User: The target is a bacterial plasmid stabilization protein: MDYKIEIKKSAQKELKNLPNKELKRVIEKISSLATNPRPTECKKLSGDEKYRVRIGNYRILYSIEDNILTIFIIKVGHRKNVYE

The starting design is an antibody Fv: VH: QVQLTESGPGLVAPSQSLSITCTVSGFSLTNYSIHWVRQPPGKGLEWLVVIASRGYTAYNSALKSRLSISKDNSKSQVFLKMNSLQTDDTAMYYCARSFPLHYWGQGTTLTVSS VL: DIELTQSPATLSVTPGDSVSLSCRASQSVVILLHWYQQKSHESPRLLIKYAFVLASGIPSRFSGSGSGTDFTLSINSVETEDFGMYFCQQDEGHPDTFGGGTKLEIK

Here is the predicted structure of the unmutated complex.
Amino acid sequence: MDYKIEIKKSAQKELKNLPNKELKRVIEKISSLATNPRPTECKKLSGDEKYRVRIGNYRILYSIEDNILTIFIIKVGHRKNVYE
Amino acid sequence: QVQLTESGPGLVAPSQSLSITCTVSGFSLTNYSIHWVRQPPGKGLEWLVVIASRGYTAYNSALKSRLSISKDNSKSQVFLKMNSLQTDDTAMYYCARSFPLHYWGQGTTLTVSS
Amino acid sequence: DIELTQSPATLSVTPGDSVSLSCRASQSVVILLHWYQQKSHESPRLLIKYAFVLASGIPSRFSGSGSGTDFTLSINSVETEDFGMYFCQQDEGHPDTFGGGTKLEIK
């Protein structure tokens, strides 16, 4: 299955602030979610279809809408900050 | 093996309607979205429409009044209709599987000529 | 609609040259920009997805960069099979749109 990626404004701001090396790693992880939205390493959070995955020191918070095959990237942050 | 194949009438008179079929294999239409993209001779690519696995559709803004898309999941077919054809609708018509458009058909040529 | 402007329209190079192709969006598409190659009489081929990510089977001489409104496709040491058309495409919002293309041709 291939999901469309949409990026919420909050995550857009966070992506703009990443150094290029970290940005590339985060985008590669986001790209992998498009083909595997619920990888074994993901953590389902409270609330409807919200998930978290890790890449290095970063956490990606996302939601899945299976009815329209879309993933919404909600937050991208350093692991100490993503829980806010 | 993923394959998409377009089939259509080839030649159509102006003001008539187009019906083109995309037949897919190697995957289920219940799991993937299908797009239509056209390319006039010697020109660039123009996105037309998407139909998502669950039936959501979105259309090219300039062509929305003339386009419709539907599918038959059991036959593995997607249908593009376009009304009120004009000569500038002459193009190669492709179907492609998203996201992004990784698998493309070979295309079918439509010529609109009197 | 989000307009994508590609430049240059034509780029004439000798095999072995390194080149960069530009795509500019009328509003931010973040990283939801993809690059395609189209050779004569062929269907388009996905090269780069999400601005940076090399598609399966694409040689590493291709790379992508940029975010927001300004994007670049780079080819390090152009090979003879690389000549053809290159298109950018955004899917941040509907309708999806393509750039007008850049023709990469032999000098």
């Amino acid at each position: 299955m291939d999901y469309k990626i949409e990026i919420k404004k909050s995550a857009q701001k966070e992506l703009k602030n990443l150094p290029n090396k970290e940005l590339k790693r985060v985008i590669e992880k986001i790209s992998s979610l498009a083909t595997n939205p619920r990888p074994t390493e993901c953590k389902k959070l409270s609330g409807d279809e919200k998930y978290r995955v890790r890449i290095g020191n970063y956490r990606i918070l996302y939601s899945i809408e299976d009815n329209i095959l879309t993933i919404f990237i909600i937050k991208v942050g350093h692991r100490k900050n993503v829980y806010e | 093996q993923v394959q998409l194949t377009e089939s259509g009438p080839g030649l159509v008179a102006p003001s008539q309607s187009l019906s083109i079929t995309c037949t897919v294999s190697g995957f289920s239409l219940t799991n993937y979205s299908i797009h239509w993209v056209r390319q006039p001779p010697g020109k660039g690519l123009e996105w037309l429409v998407v139909i998502a696995s669950r039936g959501y559709t979105a259309y090219n803004s300039a062509l929305k009044s003339r386009l419709s898309i539907s599918k038959d999941n059991s036959k593995s077919q997607v249908f593009l209709k376009m009304n009120s054809l004009q000569t500038d609708d002459t193009a190669m018509y492709y179907c492609a599987r998203s996201f992004p458009l990784h698998y493309w058909g070979q295309g079918t040529t439509l010529t609109v000529s009197s | 609609d989000i307009e994508l402007t590609q430049s240059p329209a034509t780029l004439s190079v000798t095999p072995g040259d390194s080149v960069s192709l530009s795509c500019r969006a009328s509003q931010s598409v973040v990283i939801l920009l993809h690059w395609y190659q189209q050779k004569s009489h062929e269907s388009p081929r996905l090269l780069i997805k999400y601005a940076f990510v090399l598609a399966s089977g694409i040689p590493s001489r291709f790379s992508g960069s940029g975010s927001g409104t300004d994007f670049t496709l780079s080819i390090n040491s152009v090979e003879t099979e690389d000549f053809g058309m290159y298109f950018c495409q955004q899917d941040e919002g509907h309708p999806d749109t393509f750039g007008g293309g850049t023709k990469l041709e032999i000098k």

How does it sit?

Advisor: Every structure and outcome here is a model's prediction, not a measurement. Numbering runs sequentially along the heavy chain (HC), light chain (LC) and target.

The HC holds the target's N-terminus: N31 and Y32 meet M1, R97 forms a salt bridge with D2, and F99 lies against Y3 and K4. LC V30, I31, L32, Y50, F52 and V53 cover a largely nonpolar patch spanning target strand residues I5 and I7 and helical residues Q12, L23, I27, E28 and S31. LC D91 and H94 hydrogen-bond to target K4.

User: What do HC Y56R, HC F99W and LC A51M do?

Advisor: This mutant is superior by the score and becomes the template, the design that later replacements build on. HC W99, in CDR-H3, keeps the phenylalanine's contacts with target Y3 and K4 using a broader ring. HC R56 and LC M51 graze target I68 and I27 respectively, where their predecessors had no steady contact. LC H94 loses its hydrogen bond. No single replacement can be credited.

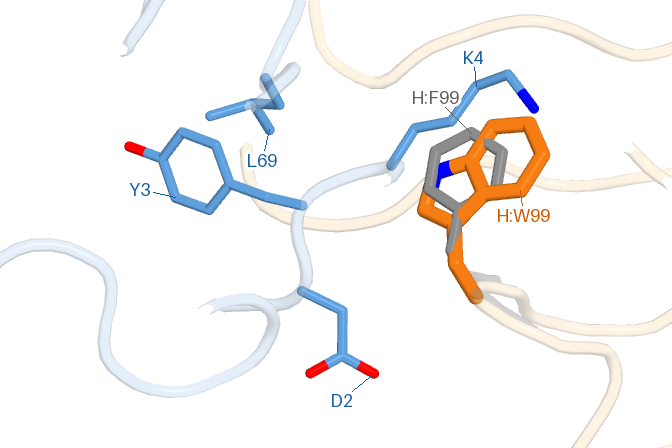
HC F99W beside target D2, Y3, K4 and L69, with the old side chain gray, the new one orange and target residues blue. These views use one predicted model apiece and draw its polar contacts as dashes; only those that persist from model to model count as bonds in the text.

User: What about LC I31D with LC F52Y?

Advisor: The pair is far inferior by the score, and no reliable binding arrangement emerges. LC I31 covers target I7 and I27 in the template, while LC F52 meets L23, K24 and I27. Burying a charge or hydroxyl there could be costly, but either replacement might be responsible.

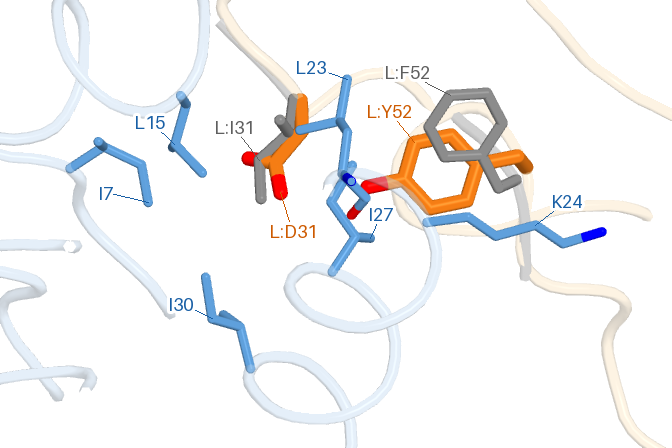
LC I31D and F52Y laid onto the template's pose, near target I7, L23, K24 and I27.

User: And HC R97N, HC W99Q and LC I31V?

Advisor: The score is about level, so the template stays. HC N97 loses the arginine's light touch on target D2, and HC Q99 only brushes K4. LC V31 trades target I7 for L23, keeping I27. The binder shifts, and new contacts, including HC N31 with target L69, may offset the losses.

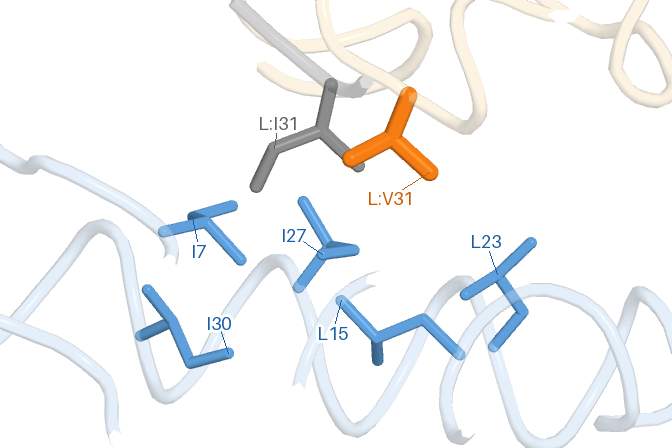
LC I31V near target I7, L23 and I27.

User: How does LC V30K fare?

Advisor: By the score it is far inferior, and the model cannot place it confidently. The CDR-L1 valine rests against target I7 and Q12. A long, charged lysine probably suits that spot poorly, especially with target K8 and K9 nearby.

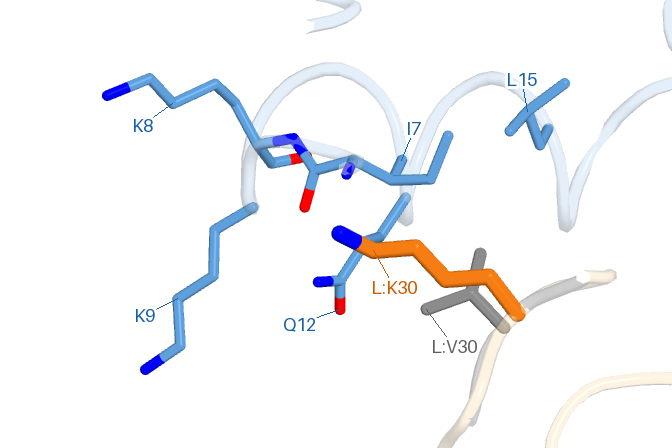
LC V30K laid onto the template's pose, near target I7, K8, K9 and Q12.

User: What happens with HC R56Y and LC L32V?

Advisor: They are inferior by the score. Restoring HC Y56 removes the slight contact with target I68, and LC V32 only skims I5 and I7, which leucine packs against. LC V30 also leaves target I7 for L15. Looser strand coverage may contribute, despite a new hydrogen bond from LC S28 to target K16.

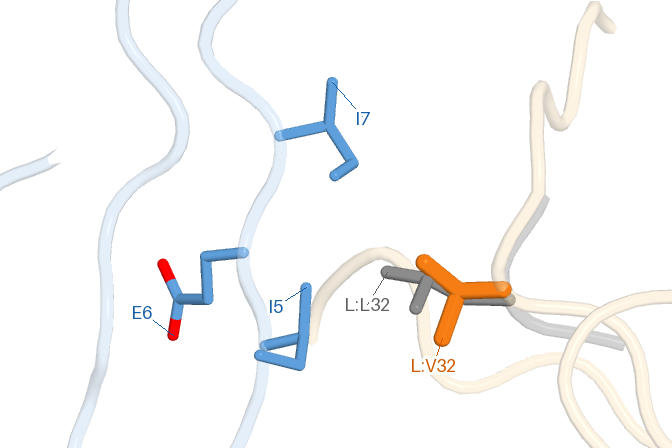
LC L32V beside target I5, E6 and I7.

User: And LC I31V with LC V53A?

Advisor: This combination proves far inferior by the score. LC V31 keeps target I27 but loses I7, while LC A53 loses valine's contact with E28. Both shorten nonpolar side chains. Since I31V is tolerated in another combination, suspicion leans toward V53A, without isolating it.

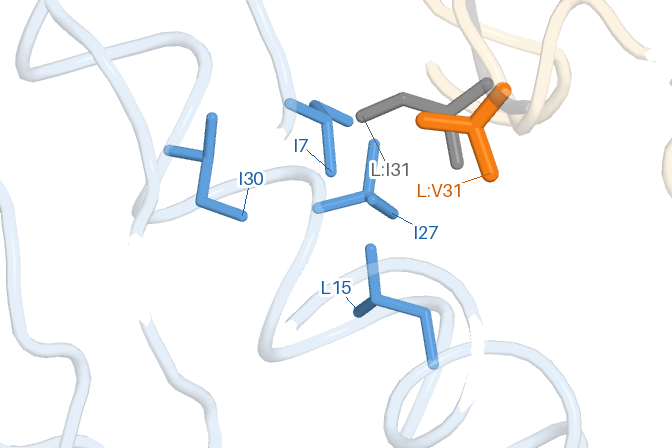
LC I31V near target I7, L15, I27 and I30.

User: What does LC Y50F do?

Advisor: It is far inferior by the score, with no dependable pose. The CDR-L2 tyrosine lies against target I5 and S31. Only its hydroxyl is removed, so that group appears important, though the contacts show no hydrogen bond to explain why.

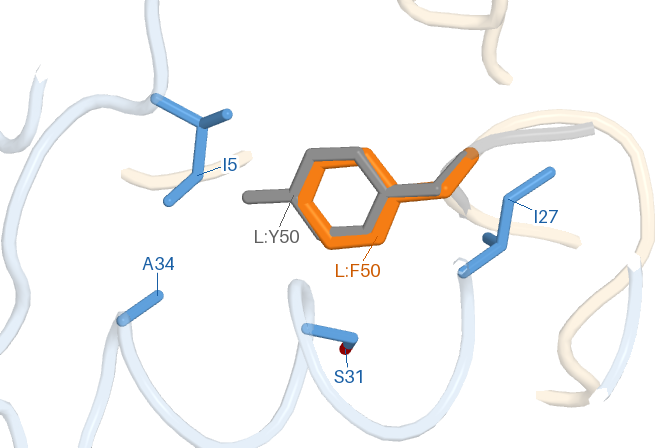
LC Y50F laid onto the template's pose, near target I5, I27, S31 and A34.

User: How about LC F52V?

Advisor: Far superior by the score, this mutant becomes the template. Valine gives up the ring's contact with target L23 but retains K24 and I27, and neighboring LC V53 now reaches I27 too. A compact nonpolar side chain may let CDR-L2 settle better against the helix.

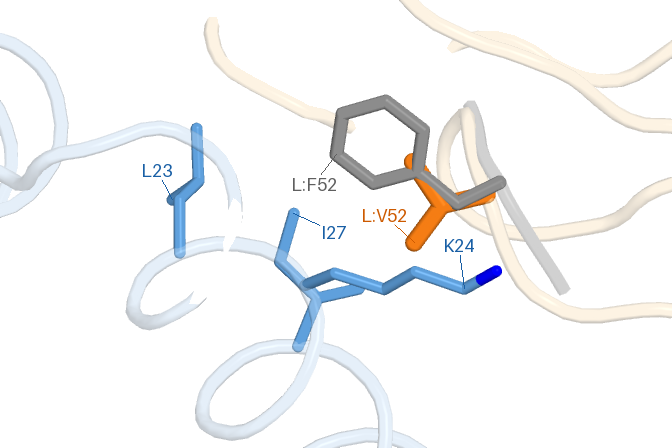
LC F52V beside target L23, K24 and I27.

User: And LC G93S?

Advisor: The score is essentially unchanged, and the template stands. Neither residue at this CDR-L3 position steadily touches the target. The backbone hydrogen bond from LC D91 to target K4 disappears without evident cost.

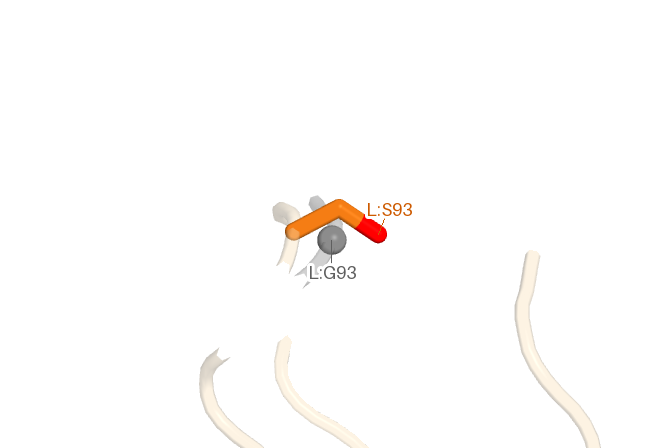
LC G93S, with no target residue close enough to draw.

User: What about HC S53G with LC E92P?

Advisor: The mutant is comparable by the score and is not kept. Light touches vanish between HC 53 and target L69 and between LC 92 and target Q12, as does the LC D91 hydrogen bond. HC R54 gains contact with L69, perhaps compensating.

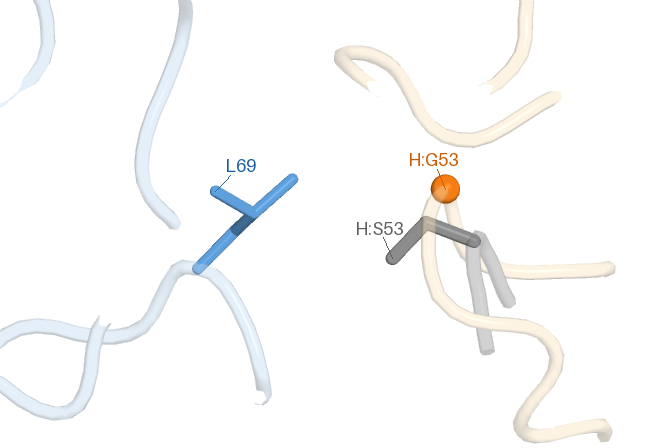
HC S53G near target L69.

User: How do LC Y50N and LC V53H fare?

Advisor: Together they are far inferior by the score, and their placement is uncertain. In the template, LC Y50 covers target I5 and S31, and LC V53 covers I27, E28 and S31. Asparagine removes the ring and histidine adds polar bulk, so either could disrupt this packing.

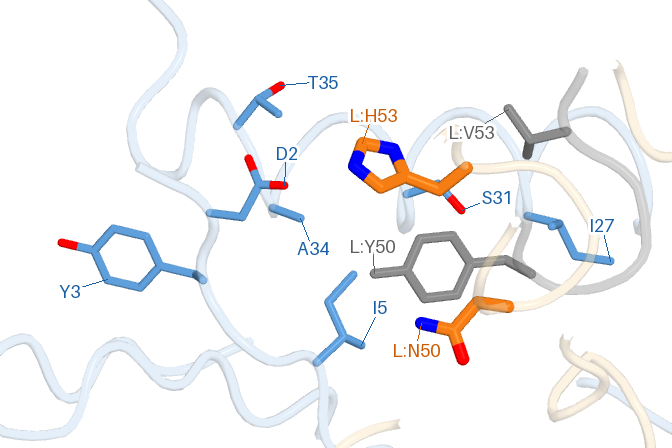
LC Y50N and V53H near target I5, I27, S31 and A34.

User: And HC S53L with LC L32H?

Advisor: They roughly tie with the template by the score, so it stays. HC L53 packs against target I68, whereas serine grazes L69. LC H32 only brushes target I5 and I7. Added HC contacts with I68 and L69 may balance that looser fit.

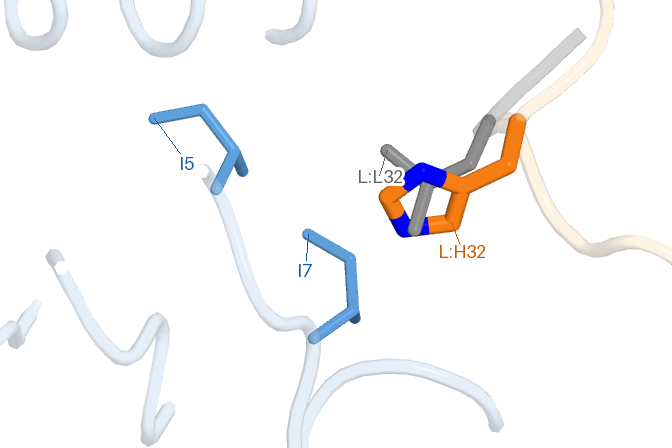
LC L32H beside target I5 and I7.

User: What do HC N31W, LC V30H and LC V52Q do?

Advisor: The result is far inferior by the score. HC W31 still meets target M1, and LC Q52 still meets K24 and I27. LC H30 gains a hydrogen bond to target Q12 but loses I7. Polar groups replacing valines on this patch are a plausible cause, though the replacements cannot be separated.

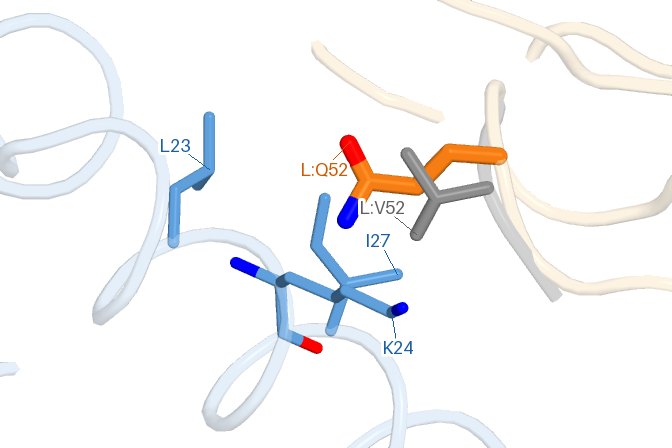
LC V52Q beside target L23, K24 and I27.

User: What about HC S53G with LC E92F?

Advisor: This pair is superior by the score and becomes the template. HC G53 grazes target L69 much as serine does, while LC F92 packs against Q12, which glutamate scarcely reaches. Because S53G with E92P only ties, the phenylalanine probably matters, perhaps by giving the glutamine a flat surface to rest on.

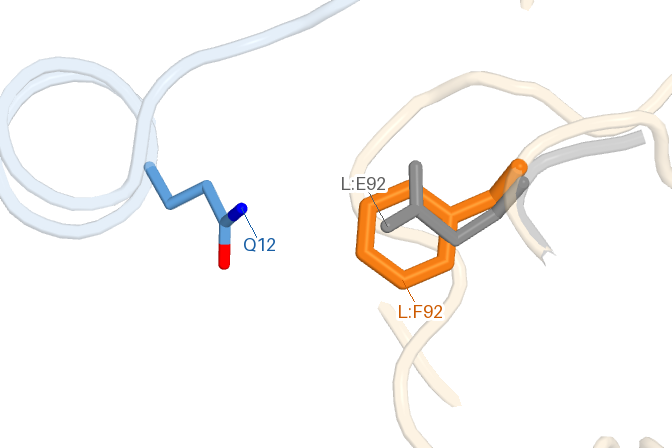
LC E92F beside target Q12.

User: And LC I31F?

Advisor: It makes no real difference to the score and is not kept. Phenylalanine retains isoleucine's contacts with target I7 and I27 and adds L15 and I30. The site apparently accepts a larger nonpolar group without rewarding it.

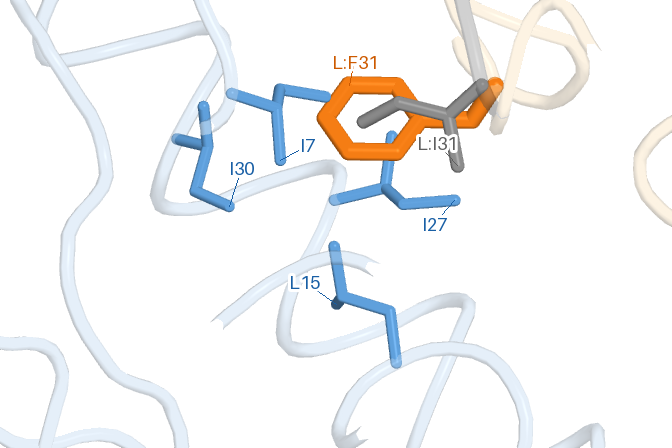
LC I31F among target I7, L15, I27 and I30.

User: Which design is best overall?

Advisor: The best carries HC S53G, Y56R and F99W with LC A51M, F52V and E92F. It is far superior to the start by the score, with a confidently predicted interface: VH: QVQLTESGPGLVAPSQSLSITCTVSGFSLTNYSIHWVRQPPGKGLEWLVVIAGRGRTAYNSALKSRLSISKDNSKSQVFLKMNSLQTDDTAMYYCARSWPLHYWGQGTTLTVSS VL: DIELTQSPATLSVTPGDSVSLSCRASQSVVILLHWYQQKSHESPRLLIKYMVVLASGIPSRFSGSGSGTDFTLSINSVETEDFGMYFCQQDFGHPDTFGGGTKLEIK

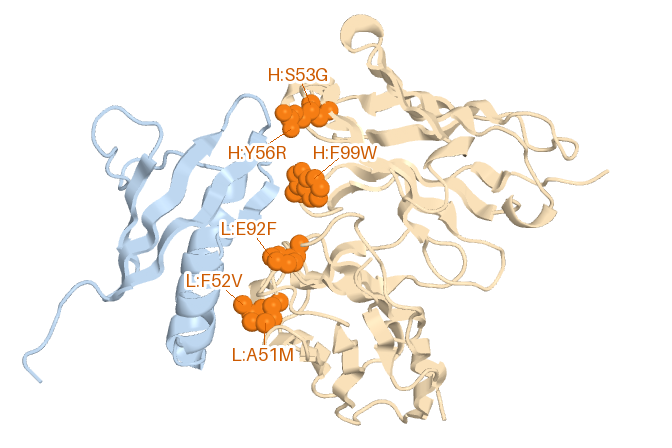
The final complex, with the target pale blue, the binder pale orange and side chains that differ from the start as orange spheres.

User: What does this target want from a binder?

Advisor: The predictions favor close, mostly nonpolar LC coverage of target I5, I7 and I27. That means valine at LC 30, isoleucine or phenylalanine at 31, leucine at 32, tyrosine with its hydroxyl at 50, and valines at 52 and 53. An aromatic ring at LC 92 appears to suit target Q12.

HC Y32, R97 and W99 hold the target's N-terminus, and HC R54 and R56 meet target residues N67 to L69, though the HC side seems more forgiving.

The predictions disfavor lysine at LC 30 and phenylalanine at LC 50. Less certainly, because those mutants combine replacements, they argue against charged or polar substitutes at LC 31, 52 and 53, and against shrinking LC 53 to alanine.